Interviewer: The target is the HICA protein: MSEEQDQLYEKLKRNLGNPKFKDVEEALVKHGFRLEQNSGKATHFTISCDVPNFFGPFDNRTIVKHSKNLIPPYGKRALSYIERMRNL

The starting design is a 90-residue minibinder: MSLFKKKYEKALELVREEAKKFDPDDEGYLNKVFAVAVKIVRKVIPQLNEDDVDDLAEFIGLVVAKDMSEEMIKNLEKLKAYLEGVVDNQ

A model of the two together, with the target as the first chain:
Amino acid sequence: MSEEQDQLYEKLKRNLGNPKFKDVEEALVKHGFRLEQNSGKATHFTISCDVPNFFGPFDNRTIVKHSKNLIPPYGKRALSYIERMRNL
Amino acid sequence: MSLFKKKYEKALELVREEAKKFDPDDEGYLNKVFAVAVKIVRKVIPQLNEDDVDDLAEFIGLVVAKDMSEEMIKNLEKLKAYLEGVVDNQ
């Protein structure tokens, strides 16, 4: 892992009680994910990546952004996917 | 109606009532509703672990905020079926 990947991961982990969308996005993107706004529902963003079979059929890949601060589950969800990527 | 379903409907009703204090047009509305939902779910369904409380509170918050997608409605139904097993089979 690069130094920047580690810094973004630790920053997100420190702030799981009040995750910011920018921090979640930066950490995800630096670890090889995309975060794409849904065309039909502008507050909804979908997490994806190019690793085959990375997500299972029951994985929740949606982040809902009503403000720059996300509800805690979205920080925890992003951190969980980053941890899975780091352990590949 | 199953025990879990009764508790879910009670929790949803209580969160809706408490959310009347908040302005739906405020940027932080979902965050405020989620915080209330966590507290209410813990109280009404004490059998749930921390992760299950957060997962259910996320969906209850989105239901109250009227910001569910079709995919999320399906995911909520899957979660409710799982949680019914957790609560009703203890």
């Amino acid at each position: 892992m690069s130094e920047e990947q580690d810094q973004l991961y630790e920053k997100l982990k420190r702030n799981l009680g009040n995750p910011k969308f920018k921090d979640v996005e930066e950490a995800l993107v630096k670890h090889g994910f995309r975060l794409e706004q849904n065309s039909g529902k502008a507050t909804h963003f979908t997490i994806s990546c190019d690793v085959p079979n990375f997500f299972g059929p029951f994985d929740n890949r949606t982040i809902v952004k009503h403000s720059k601060n996300l509800i805690p589950p979205y920080g925890k969800r992003a951190l969980s996917y980053i941890e899975r990527m780091r352990n590949l | 109606m199953s025990l879990f379903k009764k508790k879910y409907e009670k929790a949803l009703e209580l969160v809706r009532e408490e959310a009347k204090k908040f302005d739906p047009d405020d940027e932080g509305y979902l965050n405020k509703v989620f915080a209330v939902a966590v507290k209410i779910v813990r109280k009404v369904i004490p059998q749930l672990n921390e992760d299950d409380v957060d997962d259910l509170a996320e969906f209850i918050g989105l239901v109250v905020a009227k910001d569910m997608s079709e995919e999320m409605i399906k995911n909520l139904e899957k979660l409710k079926a799982y949680l019914e097993g957790v609560v009703d089979n203890q």

Where do they meet?

Designer: The binder's second helix covers a nonpolar patch formed by the target's Ile71, Pro72 and Pro73. Acidic residues on its third helix face the target's Lys76 and Arg77, while the following loop and fourth helix lie against target strands carrying His44, Thr62 and Val64. All structures and binding outcomes here are computational predictions, not measured results.

Interviewer: Each trial mutates the incumbent, the best binder so far. The first changes Leu30 to Ile, Phe34 to Tyr and Glu71 to Lys. Leu30 rests on target His66 and Ile71, Phe34 covers the nonpolar patch, and Glu71 grazes target Thr62. Would this improve the binder?

Designer: Probably not; it looks far worse. Tyr34 keeps the patch, but Ile30 loses target Ile71, and Lys71 sits near target Arg61. Lost packing and charge repulsion may both contribute.

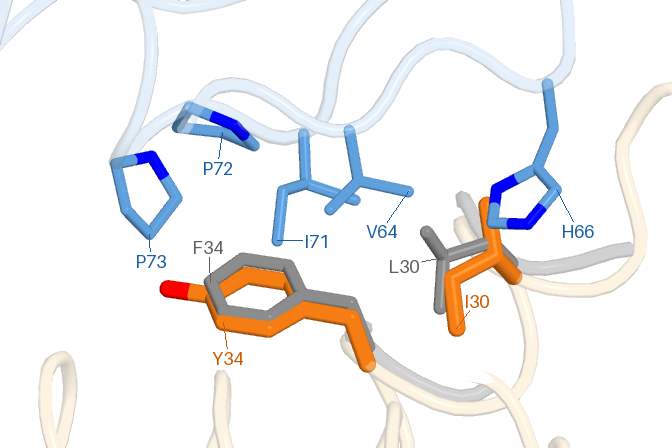
Phe34 to Tyr and Leu30 to Ile near target His66, Ile71 and Pro73, with old side chains gray, new ones orange and target residues blue. These views use one predicted model apiece and draw its polar contacts as dashes; the text counts only contacts that most of the models share.

Interviewer: Next come Leu30 to Tyr and Glu58 to Arg. Glu58 packs against target Ile71 and Tyr74, hydrogen-bonds to that tyrosine and forms a salt bridge with Arg77. Should these mutations be avoided?

Designer: Yes, predicted binding drops sharply, and the binder has no reliable placement. Arginine would put a positive charge opposite target Arg77, and tyrosine may crowd position 30.

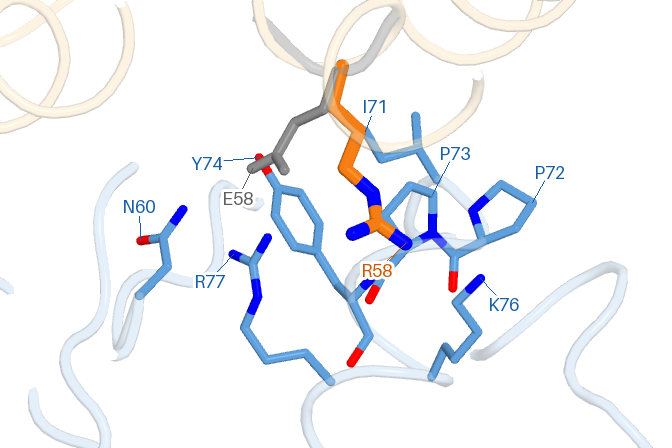
Glu58 to Arg, overlaid on the earlier pose, near target Tyr74 and Arg77.

Interviewer: With Asn31 to Met, Glu58 to Met and Leu62 to Phe, does it hold on as well? Asn31 hydrogen-bonds to the backbone of target Leu70, and Leu62 touches target Val64.

Designer: No, it is predicted to hold far less well, with its position uncertain. Methionines cannot replace those polar bonds, which may matter, as may phenylalanine's bulk.

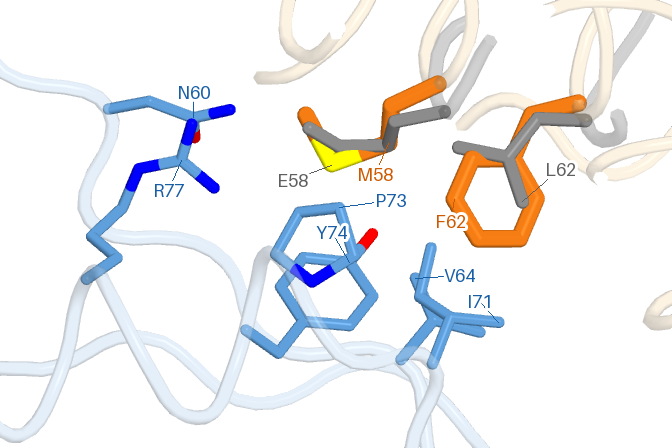
Glu58 to Met and Leu62 to Phe near target Val64, Tyr74 and Arg77.

Interviewer: Take Glu27 to Lys, Ser69 to Leu and Met72 to Arg. Glu27 touches target Ser67, Ser69 brushes Lys41 and His44, and Met72 lies across His44, Thr62 and Val64. Could this weaken the interaction?

Designer: Yes, it is expected to weaken it greatly. No dependable arrangement emerges. Adding positive charge against an already basic surface is one plausible cause.

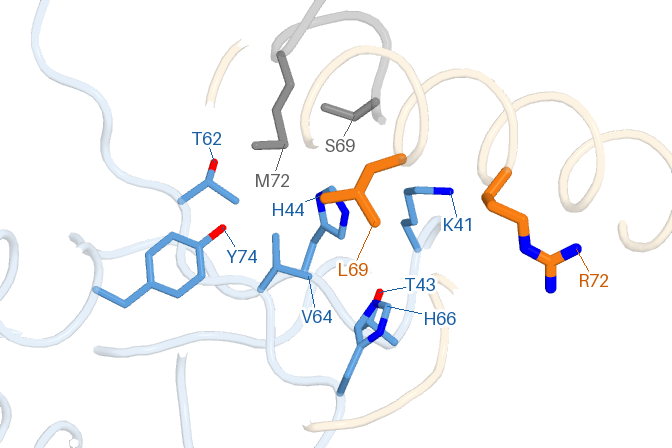
Met72 to Arg and Ser69 to Leu, overlaid on the earlier pose, near target Lys41, His44 and Thr62.

Interviewer: Do Leu30 to Thr, Glu58 to His and Lys78 to Arg weaken it? Lys78 leans on target Phe58.

Designer: Yes, severely in the prediction, which cannot settle on a pose. Binder position 58 again loses its negative charge, and threonine offers less nonpolar surface than leucine.

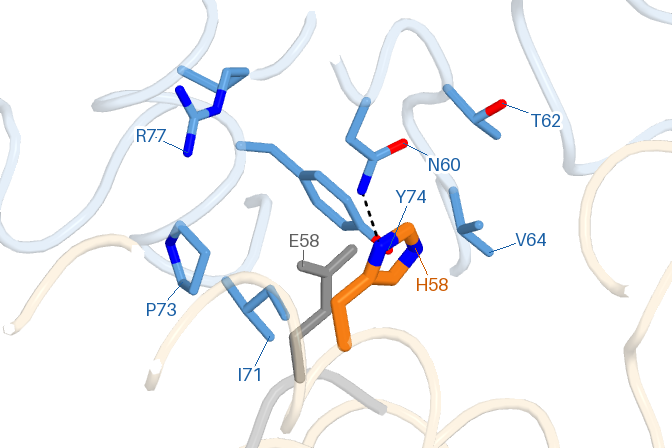
Glu58 to His near target Ile71, Tyr74 and Arg77.

Interviewer: Classify the effect of Phe34 to Gln, Phe59 to Gln and Met72 to Phe. Phe59 only skims target Asn60.

Designer: A large predicted decrease. Gln59 still skims Asn60, but Gln34 loses target Pro72 and Phe72 merely grazes His44. A few gains elsewhere apparently cannot offset the poorer packing.

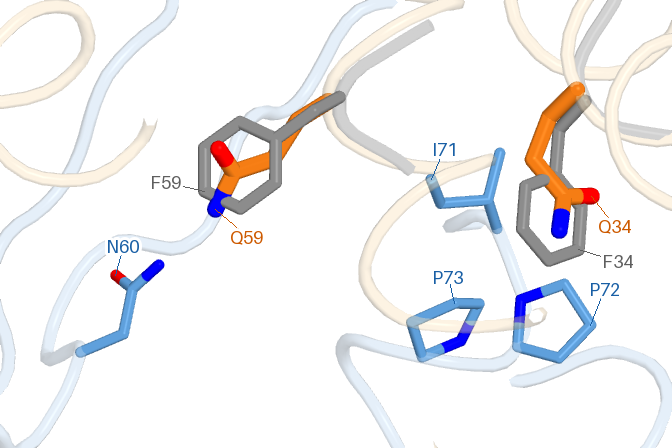
Phe34 to Gln and Phe59 to Gln near target Asn60, Pro72 and Pro73.

Interviewer: Now Ala57 to Ser and Asn75 to Tyr. Ala57 has no lasting target contact, and Asn75 hardly reaches target Asn60. Would these improve the binder?

Designer: Probably, yes, and this becomes the incumbent. Ser57 stays off the target, while Tyr75 packs against target Asp59 and Asn60 and hydrogen-bonds to Asp59's backbone. Tyrosine's reach is a plausible explanation, though the two mutations are not separated. Elsewhere, binder Asp67 gains a hydrogen bond to target His44, and binder Leu30 slips off Ile71.

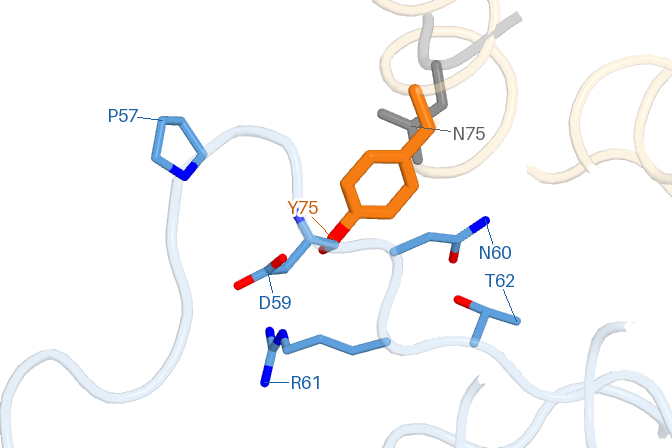
Asn75 to Tyr near target Asp59 and Asn60.

Interviewer: With both carried forward, consider Asp67 to Pro and Ser69 to Ala. Asp67 pairs with target Lys41 and hydrogen-bonds to Thr43, His44 and His66, reaching His44 through a backbone bond too. Should these be avoided?

Designer: Yes, modelled binding falls steeply and the placement becomes uncertain. Proline has neither a carboxylate nor a backbone NH, so it probably dismantles that network.

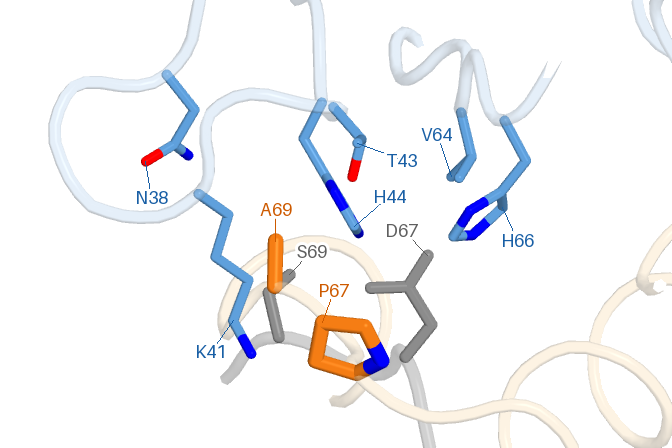
Asp67 to Pro and Ser69 to Ala near target Lys41, His44 and His66.

Interviewer: With Phe34 to Met and Asp67 to Tyr, altering the patch contact and that same network, does it hold on as well?

Designer: No, the predicted hold is much weaker, without a trustworthy pose. Tyrosine may be too large for aspartate's niche, and flexible methionine may cover the prolines less well than a ring.

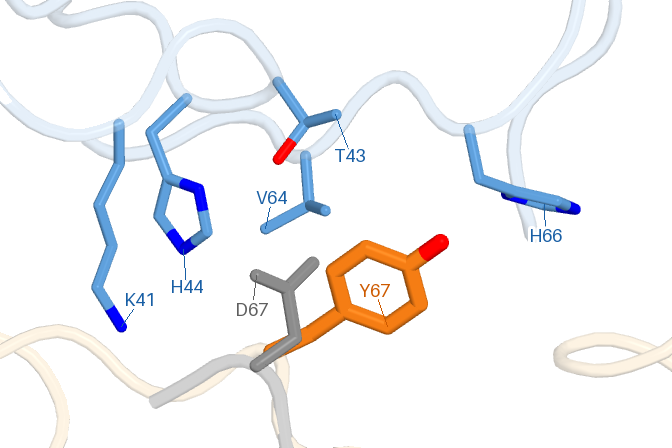
Asp67 to Tyr near target Lys41, Thr43 and His66.

Interviewer: Could Glu27 to Gln and Asp51 to Tyr weaken the interaction? Glu27 still touches target Ser67, and Asp51 forms a salt bridge with target Lys76.

Designer: Yes, they are predicted to weaken it, though less drastically. Gln27 only brushes target His66 and Ser67, and Tyr51 finds no stable partner. Losing two acids, and with them a salt bridge, may explain it.

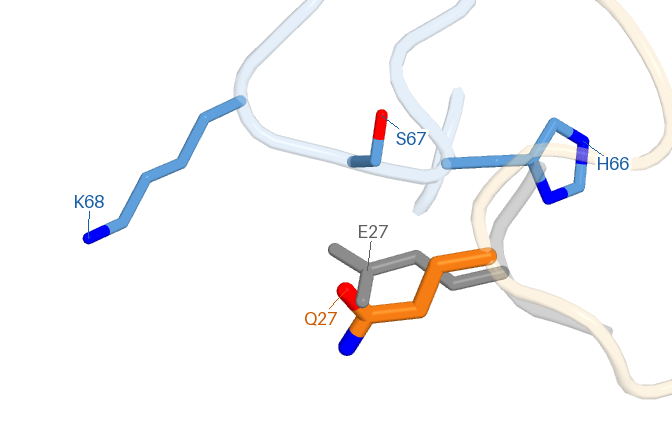
Glu27 to Gln near target His66, Ser67 and Lys68.

Interviewer: Do Glu27 to Ala, Leu62 to Asp and Glu71 to Asp weaken it? Leu62 sits on target Val64, and Glu71 grazes Arg61 and Thr62.

Designer: Yes, the computed loss is large, and the placement is unresolved. Burying a charge against valine is costly, so binder Asp62 is a suspect.

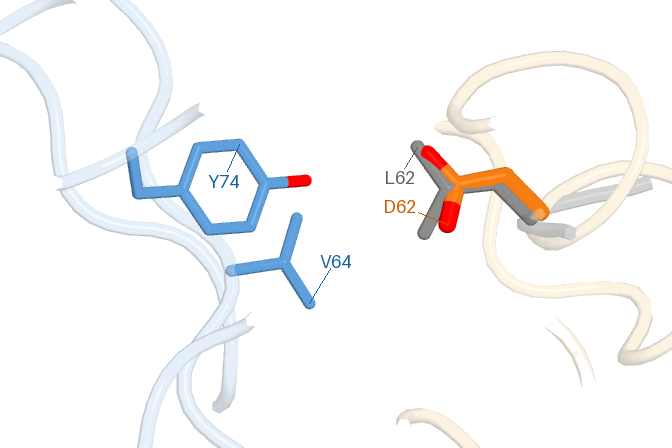
Leu62 to Asp, overlaid on the earlier pose, near target Val64 and Tyr74.

Interviewer: Classify Asn31 to Trp, Phe59 to Tyr and Asp67 to Gln. In the incumbent, Asn31 touches target Ile71 and hydrogen-bonds to Asn69's backbone.

Designer: Predicted binding is greatly decreased. Trp31 packs on target Ile71 and Pro72, and Tyr59 hydrogen-bonds to Asn60. Gln67 keeps the backbone bond to target His44 and touches His66, but loses the salt bridge and side-chain hydrogen bonds, which may outweigh the gains.

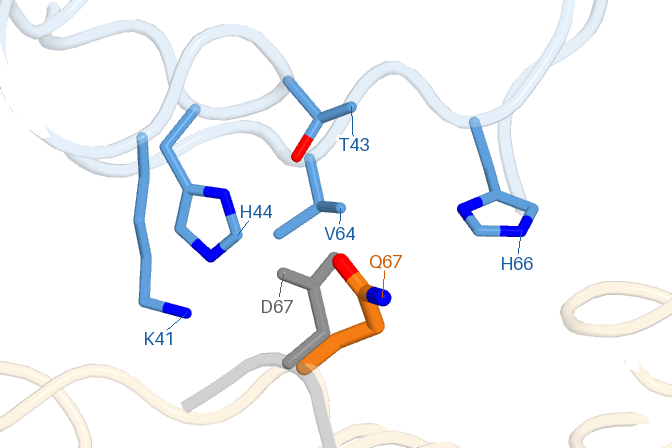
Asp67 to Gln near target Lys41, His44 and His66.

Interviewer: Would Glu58 to Phe and Glu71 to His help? Glu58 still engages target Tyr74 and Arg77, while Glu71 remains peripheral.

Designer: Probably not; it looks much worse, with no convincing binding geometry. A ring could pack here, but cannot supply the salt bridge.

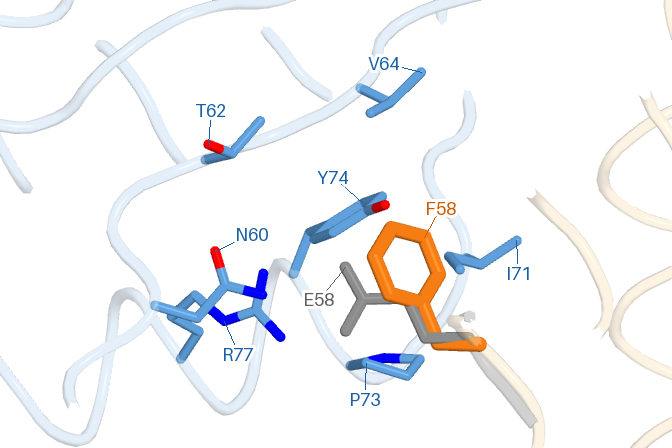
Glu58 to Phe, overlaid on the earlier pose, near target Tyr74 and Arg77.

Interviewer: Should Phe34 to Ala, Glu58 to Asn and Phe59 to His be avoided? They alter contacts with the target's prolines, Arg77 and, marginally, Asn60.

Designer: Yes, expected binding plunges, and the pose is in doubt. Alanine would leave the patch uncovered, and asparagine is shorter than glutamate and uncharged.

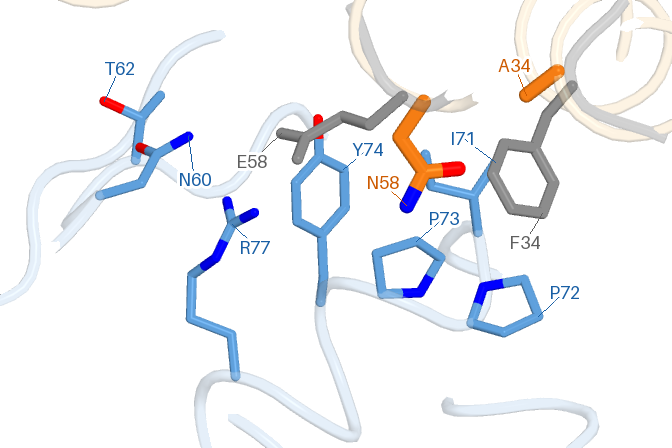
Glu58 to Asn and Phe34 to Ala, overlaid on the earlier pose, near target Pro72, Pro73 and Arg77.

Interviewer: With Asn31 to Trp and Tyr75 to Ser, does it hold on as well? Asn31 meets target Asn69 and Ile71, and Tyr75 meets Asp59 and Asn60.

Designer: No, it is predicted to hold less well. Trp31 packs along target Leu70, Ile71 and Pro72 and hydrogen-bonds to Leu70's backbone, but Ser75 makes no lasting contact. That fits a useful role for tyrosine without isolating it.

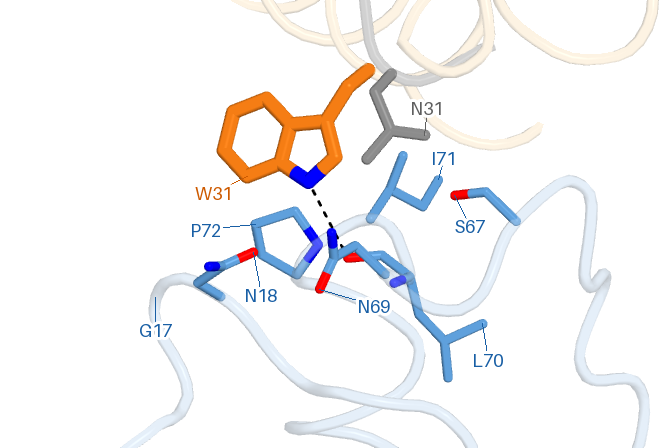
Asn31 to Trp near target Leu70, Ile71 and Pro72.

Interviewer: Could Ser69 to Asn, Met72 to Leu and Lys80 to Leu weaken the interaction? Ser69 brushes target Lys41 and His44, Met72 now packs only on Thr62, and Lys80 has no steady contact.

Designer: Unlikely; they are predicted to strengthen it, and this becomes the incumbent. Asn69 grazes target His44, Leu72 keeps Thr62, and Leu80 stays clear, so direct contacts explain little. The interface may settle differently: binder Asp55 pairs with target Arg77, Glu58 bonds to Asn60, and Leu30 regains Ile71. Meanwhile, the salt bridges from binder Asp54 and Asp67 disappear, as does Asn31's hydrogen bond.

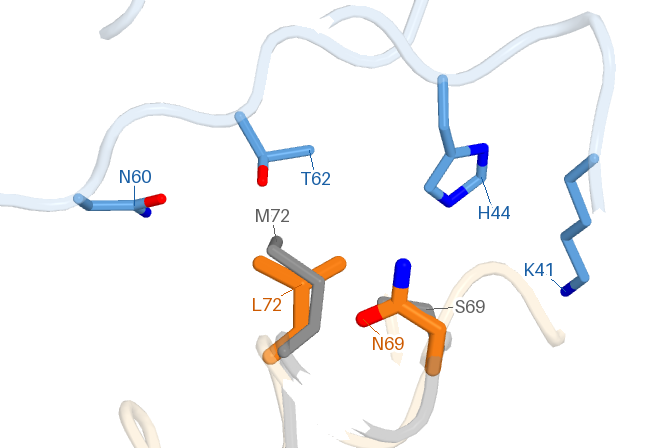
Met72 to Leu and Ser69 to Asn near target His44 and Thr62.

Interviewer: Which design is best overall?

Designer: That one, with a confidently modelled interface and far better predicted binding than the start. It carries Ala57 to Ser, Ser69 to Asn, Met72 to Leu, Asn75 to Tyr and Lys80 to Leu: MSLFKKKYEKALELVREEAKKFDPDDEGYLNKVFAVAVKIVRKVIPQLNEDDVDDLSEFIGLVVAKDMNEELIKYLEKLLAYLEGVVDNQ

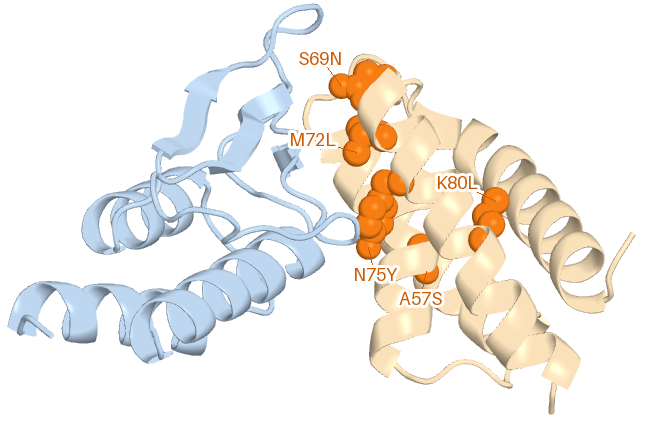
The final complex, with the target pale blue, the binder pale orange and side chains that differ from the start as orange spheres.

Interviewer: What does this target want from a binder?

Designer: Every trial combines mutations, so the roles of single positions are inferences. The predictions favor acids at binder positions 51, 55 and 58, facing target Lys76 and Arg77, and Asp67 hydrogen-bonding beside target His44 and His66. Every variant replacing Glu58 or Asp67 fares far worse.

They also favor nonpolar cover: binder Phe34 over target Ile71, Pro72 and Pro73, leucines at 30 and 62 against Val64, and Leu72 on Thr62. Binder Tyr75 extends the interface to target Phe58, Asp59 and Asn60.

They disfavor adding positive charge near the target's basic residues, putting polar side chains on its nonpolar patches, and trading the binder's charged contacts for bulk.